# Side-chain replacements in a minibinder for cystatin-B

The target is cystatin-B from Cyprinoidei.

Target sequence: MPGGFTSVRPVTPEVTNICLKVKSDIEEKAGTNFEVYTPLSFASQVVQGTNYRVKVNVGGDACVHAMIFEALPVYGGKLTVTRVQYPKSLCDPLIRF

Starting binder sequence: MKEKTIEKIIKILKEVFEEAAKKKDLDFLEEFFELIHKDYGKNPELKKKMKKYYLRYLKIMKQ

Modelled complex:
């Protein structure tokens, strides 16, 4: 059961790179391709790996919220997009799915 | 893009620059500025303000 997510923080280099790596997976679940795709903020939860909840601006007031699982390094650090909410607005809080 | 939306985006992007500057992470500051220039460079107000903040946080990193 997801719990123990951090507070929402501005994106870091690592989270930004994760968002960029999984862009096509997010687009597939959202049902559209994004010309604007600017990672903004995230919260994380350490499990056997790390869950990231991310907010990505996709133009104007529109955002996508996504859940991304990063596997532990021993399992290759594989990234899986587990959930996408689209469209969201810029001011929609980044909360549990 | 509406003025209120522009101001909200600027506030969030400023926070990203601020965190990069606190860590003295020049590479990320530059990479993120390039990303927002690509995504928002067609909006003159965003372009101007984000360049202003980018340069301000570069200066702060020297401290």
């Amino acid at each position: 059961m997801p719990g123990g997510f951090t507070s929402v923080r501005p994106v870091t280099p690592e989270v930004t790179n994760i968002c960029l790596k999984v862009k096509s997976d997010i687009e597939e679940k959202a049902g559209t391709n994004f010309e604007v795709y600017t990672p903004l903020s995230f919260a994380s939860q350490v499990v056997q790996g790390t869950n990231y909840r991310v907010k990505v601006n996709v133009g104007g007031d529109a955002c996508v919220h996504a859940m991304i699982f990063e596997a532990l390094p021993v399992y290759g650090g594989k990234l899986t997009v587990t959930r996408v909410q689209y469209p969201k607005s810029l001011c929609d809080p980044l909360i549990r799915f | 893009m509406k003025e209120k939306t522009i101001e909200k985006i600027i506030k969030i992007l400023k926070e990203v620059f601020e965190e990069a500057a606190k860590k003295k992470d020049l590479d990320f500051l530059e990479e993120f500025f390039e990303l927002i220039h690509k995504d928002y460079g067609k909006n003159p107000e965003l372009k101007k303000k984000m360049k202003k903040y980018y340069l301000r946080y570069l200066k702060i990193m020297k401290q």

All structures here are computer models, and every effect on binding is predicted from them rather than measured.

## Glu15 to Phe

The binder's Glu15, in its first helix, rests against the target's Pro10. The variant Glu15 to Phe is predicted to be strongly affinity-lowering. Modelling finds no reliable way to place it on the target. Aromatic rings often stack well on proline, but this spot may be too exposed or too tight for a bulky, nonpolar group. The starting sequence remains the working design.

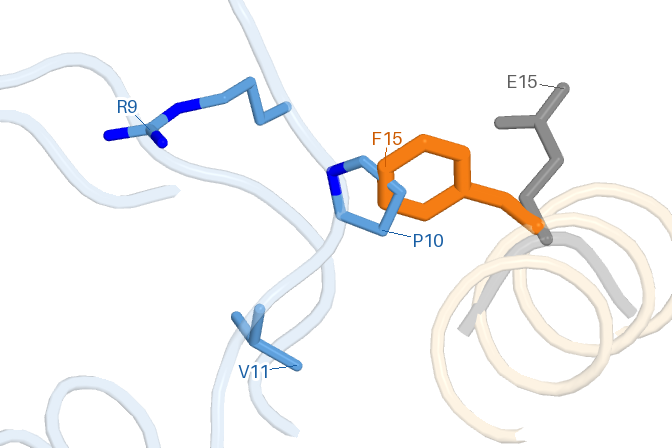
Glu15 to Phe, overlaid on the earlier pose near target Arg9, Pro10 and Val11, with the old side chain gray, the new one orange and target residues blue. Here and below, any dashes link polar atoms that lie close in one sampled model; the description keeps to bonds found in a majority of the models.

## Leu13 to Glu and Val16 to Met

Both positions lie in the binder's first helix, where Leu13 grazes the target's Thr38 and Leu40, and Val16 sits against its Pro10 and Val11. This variant shows much poorer predicted binding, and its position on the target is uncertain. Glutamate may bring a charge into nonpolar surroundings, or methionine may be too long for the space that valine fills. Their effects cannot be separated, and neither is kept.

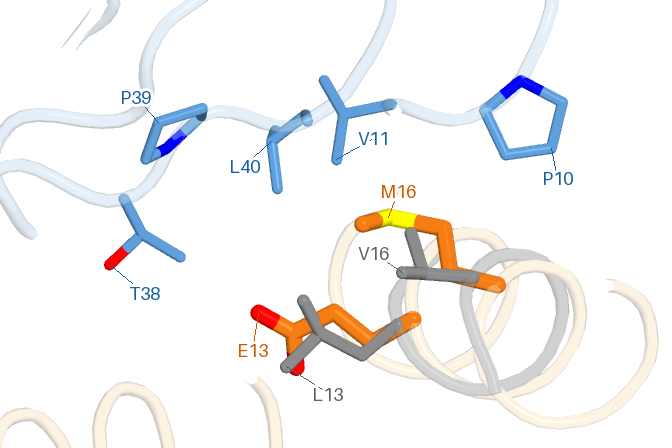
Leu13 to Glu and Val16 to Met, overlaid on the earlier pose near target Pro10, Val11, Thr38, Pro39 and Leu40.

## Glu15 to Asp

This replacement shortens the binder's Glu15, the neighbor of target Pro10, by one carbon while keeping its charge. Predicted affinity for the target improves. Asp15 only brushes Pro10, while the binder's Leu35 gains contact with target Thr38. A shorter side chain may let the binder settle differently, which would also fit the poor result with phenylalanine. Asp15 enters the working design.

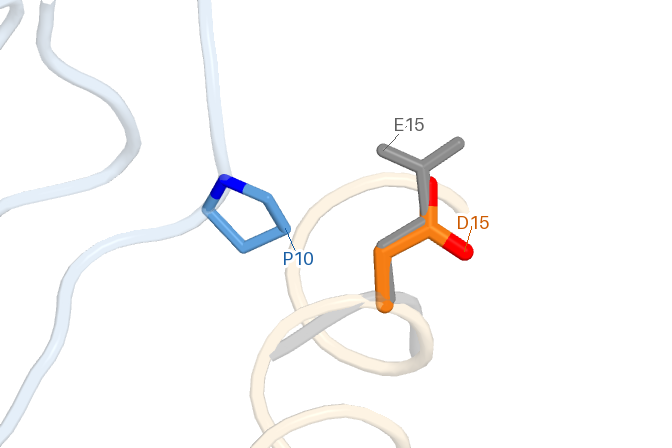
Glu15 to Asp, beside target Pro10.

## Ile12 to Leu

The binder's Ile12, in the first helix, lies against two target leucines, Leu40 and Leu90. Variant Ile12 to Leu is expected to lower affinity sharply, and it yields no dependable model of the complex. The two side chains are equal in size, but isoleucine branches next to the backbone and leucine one carbon farther out. That shape may matter more here than nonpolar character alone. Ile12 stays.

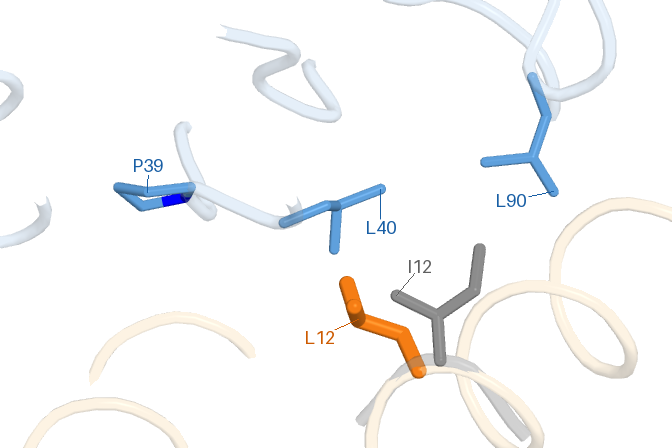
Ile12 to Leu, overlaid on the earlier pose near target Pro39, Leu40 and Leu90.

## Val16 to Trp

Here the binder's Val16, which meets target Pro10 and Val11, becomes the largest amino acid. The Val16 to Trp variant shows far poorer computed binding, with no trustworthy placement on the target. The double ring probably overfills a space suited to valine, a reading that also fits the earlier variant containing methionine. The working design keeps Val16.

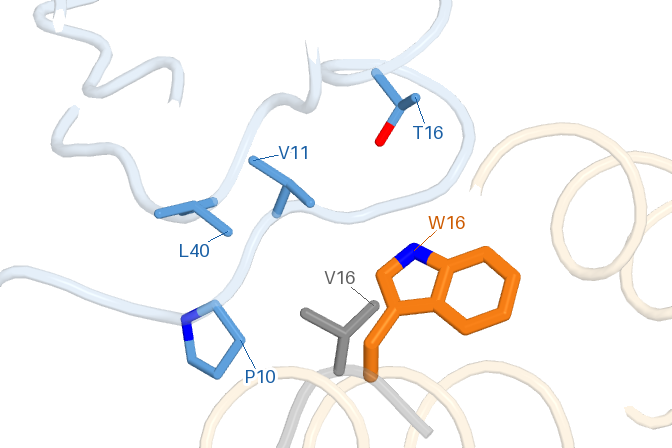
Val16 to Trp, with target Pro10, Val11, Thr16 and Leu40.

## Asp39 to Leu

Asp39, at the end of the binder's second helix, touches target Val36 and forms hydrogen bonds to Thr38 and the backbone of Tyr37. With leucine in its place, predicted affinity worsens greatly and the model finds no convincing binding arrangement. Leucine has a similar branched outline, but its side chain cannot form hydrogen bonds, so it would likely cover polar target groups without satisfying them. The replacement is dropped.

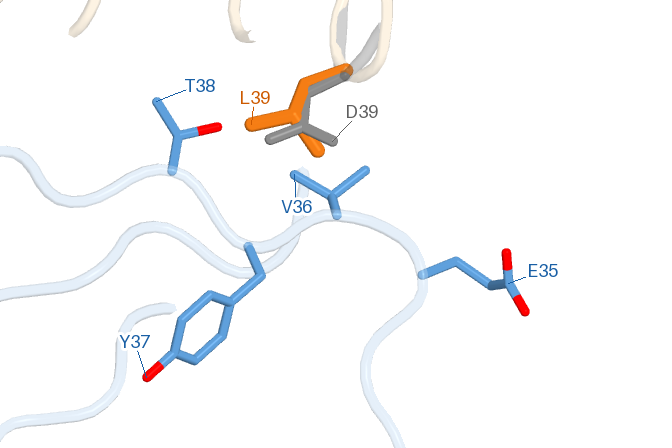
Asp39 to Leu, overlaid on the earlier pose near target Glu35, Val36, Tyr37 and Thr38.

## Ile9 to Leu and Ile12 to Val

One turn apart on the binder's first helix, Ile9 contacts target Leu90 and Ile12 contacts both Leu40 and Leu90. This variant is predicted to be roughly affinity-preserving. Leu9 now reaches both target leucines, while the smaller Val12 reaches only Leu40. Elsewhere in the binder, Phe32 gains target Thr38 and Lys8 loses Leu90.

The two replacements may offset each other by sharing out the same nonpolar patch. Valine also retains the branching near the backbone that leucine lacked at position 12. The working design is unchanged.

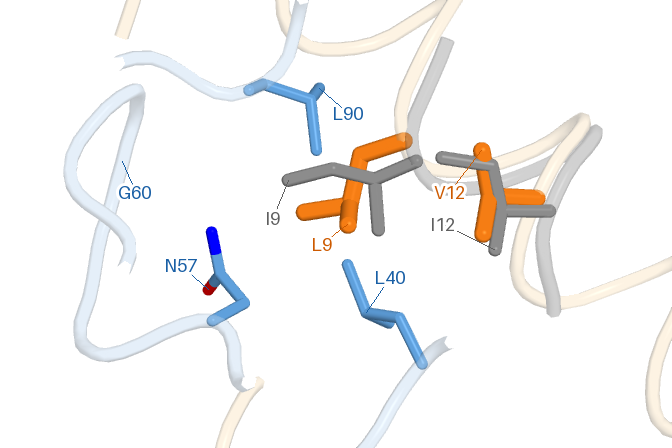
Ile9 to Leu and Ile12 to Val, with target Leu40, Asn57, Gly60 and Leu90.

## Thr5 to Ile

Near the start of the binder's first helix, Thr5 lies against target Asp61. The Thr5 to Ile variant shows much poorer binding in the prediction. Ile5 still touches Asp61, so the contacts alone do not explain the drop. Possibly a larger side chain without a hydroxyl is a poor neighbor for a carboxylate that needs water or polar partners. Thr5 is retained.

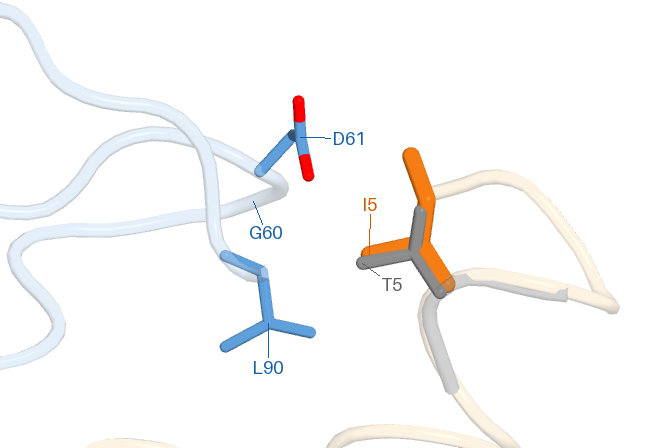
Thr5 to Ile, with target Gly60, Asp61 and Leu90.

## Thr5 to Phe and Ile9 to Thr

This pair enlarges the binder's Thr5, beside target Asp61, and makes Ile9, beside target Leu90, smaller and more polar. Computed affinity for the target falls steeply. Phe5 touches Gly60 and Asp61, but Thr9 hardly reaches Leu90. The binder's Met1 also loses Gly60, and its Lys8 loses Leu90. Added bulk at position 5 and thinner nonpolar cover at position 9 could each be responsible. Neither is carried forward.

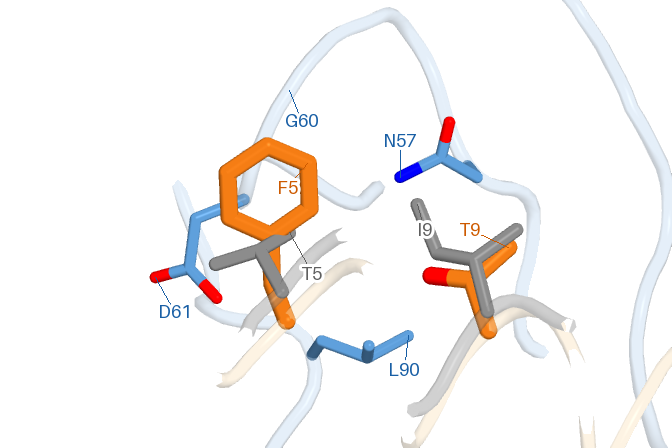
Thr5 to Phe and Ile9 to Thr, with target Asn57, Gly60, Asp61 and Leu90.

## Lys8 to Phe and Ile12 to Val

In the binder's first helix, Lys8 lies along target Leu90 and Cys91, and Ile12 meets Leu40 and Leu90. The variant is predicted to be affinity-lowering. Phe8 keeps both of lysine's partners, while Val12 holds only Leu40. The binder's Tyr40 gains contact with target Asn57, but Met1 loses Gly60, Thr5 loses Asp61 and Phe28 loses Val11.

The rigid ring may displace the start of the helix, or Val12 may be too small without Leu9 beside it. Both replacements are set aside.

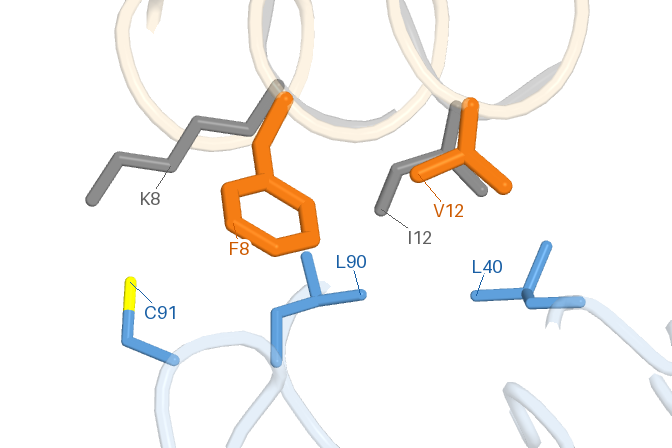
Lys8 to Phe and Ile12 to Val, with target Leu40, Leu90 and Cys91.

## Phe32 to Tyr

The binder's Phe32, in the second helix, leans on target Val11, and this replacement adds a hydroxyl to its ring. The Phe32 to Tyr variant shows better predicted binding. Tyr32 keeps Val11 and forms a hydrogen bond to the backbone of target Pro39. Nearby contacts shift: the binder's Tyr40 gains Asn57 and loses Val36, Ile12 loses Leu90, and Leu35 loses Thr38.

The new hydrogen bond is the likely source of the gain, since it gives a backbone carbonyl a partner while preserving the ring's nonpolar contact. Tyr32 joins Asp15 in the working design.

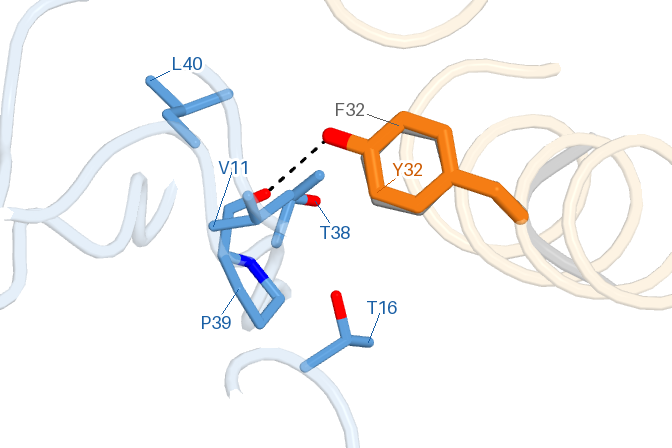
Phe32 to Tyr, with target Val11, Thr16, Thr38, Pro39 and Leu40.

## Asp25 to Glu

Asp25, in the loop between the binder's first two helices, just skims target Pro13. With glutamate there, predicted affinity is about the same. The longer side chain makes fuller contact with Pro13, but a flexible, charged group at the rim of the interface probably gains little from that. The working design keeps Asp25.

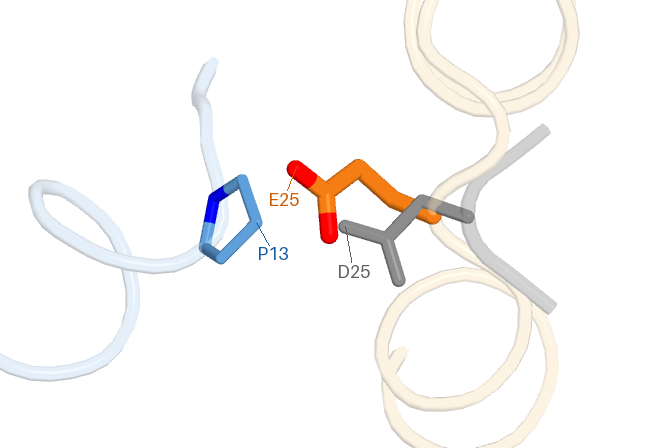
Asp25 to Glu, beside target Pro13.

## Ile9 to Leu and Asp39 to Asn

The binder's Ile9 touches target Leu90, while its Asp39 touches Val36 and hydrogen-bonds to Thr38 and the Tyr37 backbone. This variant is predicted to be affinity-enhancing. Leu9 spans target Leu40, Asn57 and Leu90, and Asn39 keeps aspartate's interactions while also resting against Tyr37. The binder's Tyr40 regains Val36 and loses its nonpolar contact with Asn57, and Asp15 loses Pro10.

Leucine seems to cover the nonpolar patch more fully. Asparagine, unlike the leucine tried at position 39, can still form hydrogen bonds, and it may be easier to bury than a charged aspartate. Neither replacement is tested alone, so the credit belongs to the pair, and both enter the working design.

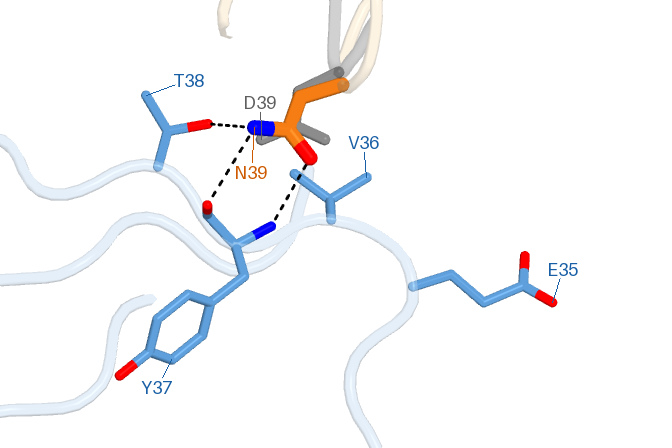
Asp39 to Asn, with target Glu35, Val36, Tyr37 and Thr38.

## Tyr40 to Leu

The binder's Tyr40, in the loop after the second helix, contacts target Val36 and Thr38 and forms hydrogen bonds to Thr38 and Asn57. The Tyr40 to Leu variant shows far poorer modelled binding. Leu40 of the binder makes no lasting contact with the target. In addition, Leu9 loses target Asn57 and Asn39 loses its snug fit against Tyr37. Tyrosine's reach and hydroxyl appear to secure this whole corner of the interface, and it stays.

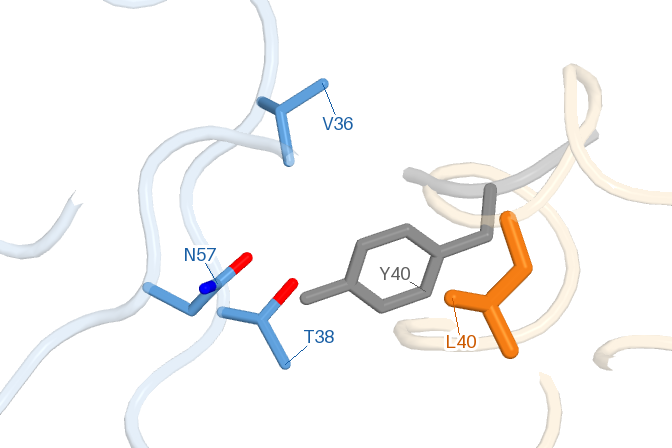
Tyr40 to Leu, with target Val36, Thr38 and Asn57.

## Ile12 to Thr and Tyr32 to Leu

In the working design, Ile12 meets target Leu40, and Tyr32 touches Val11 and hydrogen-bonds to the Pro39 backbone. Predicted affinity drops sharply with these replacements, and no reliable bound arrangement emerges. Threonine puts a hydroxyl beside a target leucine, while leucine at position 32 gives up both the ring and its hydrogen bond. Either could account for the result, and neither is kept.

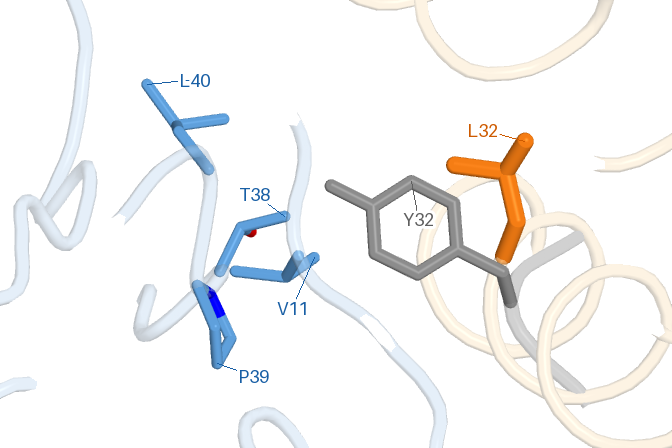
Tyr32 to Leu, overlaid on the earlier pose near target Val11, Thr38, Pro39 and Leu40.

## Lys2 to Ser

Lys2, at the binder's N-terminus, has no persistent contact with the target. Variant Lys2 to Ser is expected to be essentially affinity-preserving. Ser2 also stays clear of the target, which probably explains why losing length and charge matters so little. The working design is unchanged.

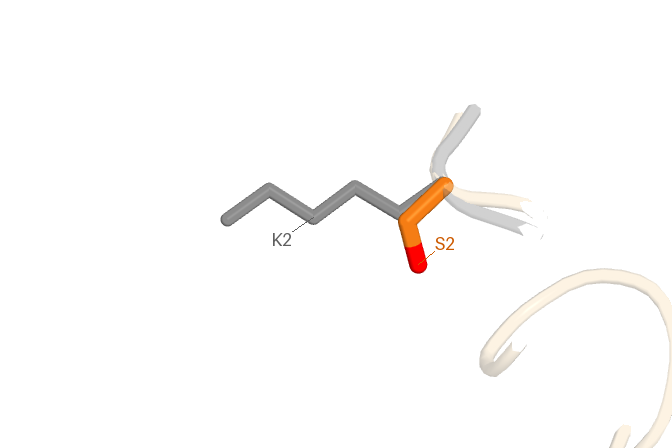
Lys2 to Ser, with no target residue close enough to be drawn.

## Thr5 to Lys and Leu9 to Tyr

The binder's Thr5 adjoins target Asp61, and its Leu9 lies across Leu40, Asn57 and Leu90. This variant shows much poorer predicted binding. Yet Lys5 forms a salt bridge with Asp61, and Tyr9 keeps leucine's partners while adding a hydrogen bond to Asn57. The binder's Lys8 gains Leu90, and Asn39 loses its close fit against Tyr37.

These contacts do not explain so large a drop. The longer side chains may crowd the helix against the target, and an exposed salt bridge often contributes little. Both replacements are dropped.

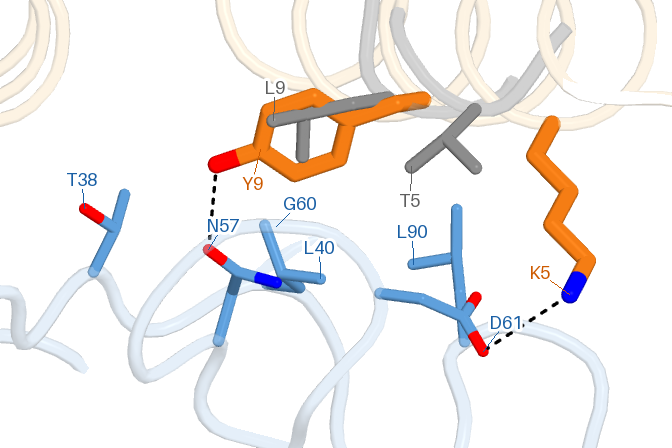
Thr5 to Lys and Leu9 to Tyr, with target Thr38, Leu40, Asn57, Gly60, Asp61 and Leu90.

## Thr5 to His and Leu13 to Tyr

Rings replace the binder's Thr5, next to target Asp61, and Leu13, which lightly brushes Thr38 and Leu40. Computed affinity for the target worsens greatly. His5 hydrogen-bonds to Asp61, and Tyr13 presses against Leu40. The binder's Tyr32 gains Thr38, but its Tyr40 lets go of Thr38 and hydrogen-bonds to the Gly60 backbone instead. Asn39 no longer rests against Tyr37.

The added bulk may push Tyr40 out of place, although neither replacement can be blamed alone. The working design stays as it is.

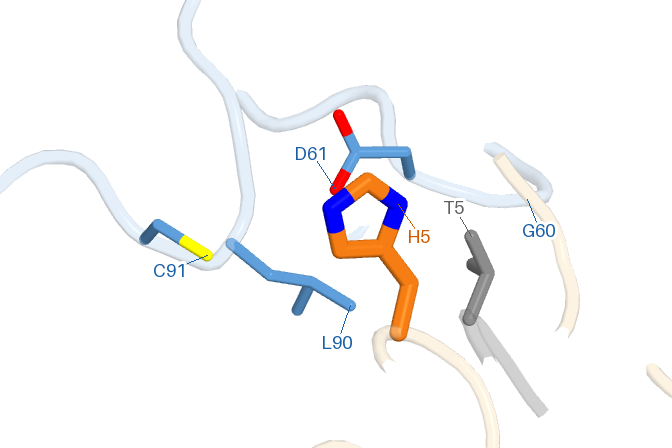
Thr5 to His, with target Gly60, Asp61, Leu90 and Cys91.

## Leu35 to Met and Leu46 to Ala

Leu35, in the binder's second helix, makes glancing contact with target Thr16, Tyr37 and Pro39, while Leu46 in the third helix has no regular target partner. The variant is predicted to leave affinity about the same. Met35 settles against Thr38 and Pro39, and Ala46 remains off the interface. The binder's Asp15 regains Pro10, but Asn39 loses both its close fit and its backbone hydrogen bond with Tyr37. The gains and losses may cancel, and the pair is not adopted.

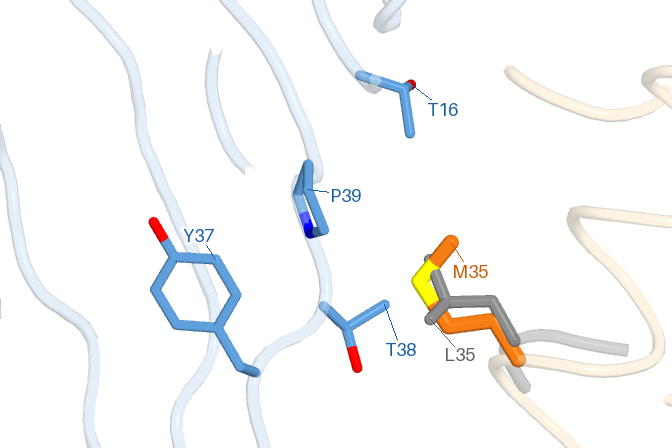
Leu35 to Met, with target Thr16, Tyr37, Thr38 and Pro39.

## The final design

The best design overall carries Ile9 to Leu, Glu15 to Asp, Phe32 to Tyr and Asp39 to Asn. It is predicted to bind far better than the starting sequence, and its interface is modelled with confidence.

Final binder sequence: MKEKTIEKLIKILKDVFEEAAKKKDLDFLEEYFELIHKNYGKNPELKKKMKKYYLRYLKIMKQ

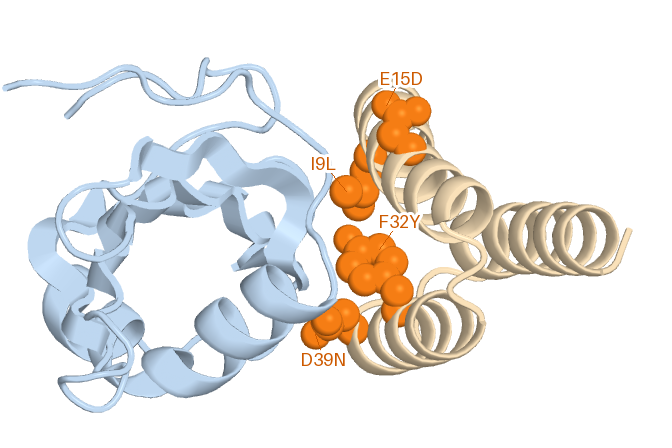
The final complex, with the target pale blue, the binder pale orange and the side chains that differ from the start as orange spheres.

## What cystatin-B wants from a binder

The predictions favor closely fitted nonpolar side chains over two target patches. At Leu40 and Leu90, the binder uses Leu9 and Ile12. Position 12 appears to need branching near the backbone, and valine is tolerated there only in the variant that also has Leu9. At target Pro10 to Thr16, the binder's compact Val16 and aromatic Phe28 provide cover, although Phe28 is never varied.

Along target Val36 to Pro39, and at Asn57, the predictions favor side chains that combine close contact with hydrogen bonding. The binder's Tyr32 bonds to the Pro39 backbone, Asn39 to the Tyr37 backbone and Thr38, and Tyr40 to Thr38 and Asn57. Every variant with leucine at one of these three positions is predicted to bind far worse.

Extra bulk on the binder's first helix is best avoided. The models prefer the short Asp15 near target Pro10 and the small Thr5 beside Asp61. Every variant that enlarges position 5 or 16 fares much worse, even when position 5 gains a salt bridge or hydrogen bond. The replacements tried at binder positions 2, 25, 35 and 46 make little predicted difference, and the favored changes are modest adjustments to side chains already at the interface.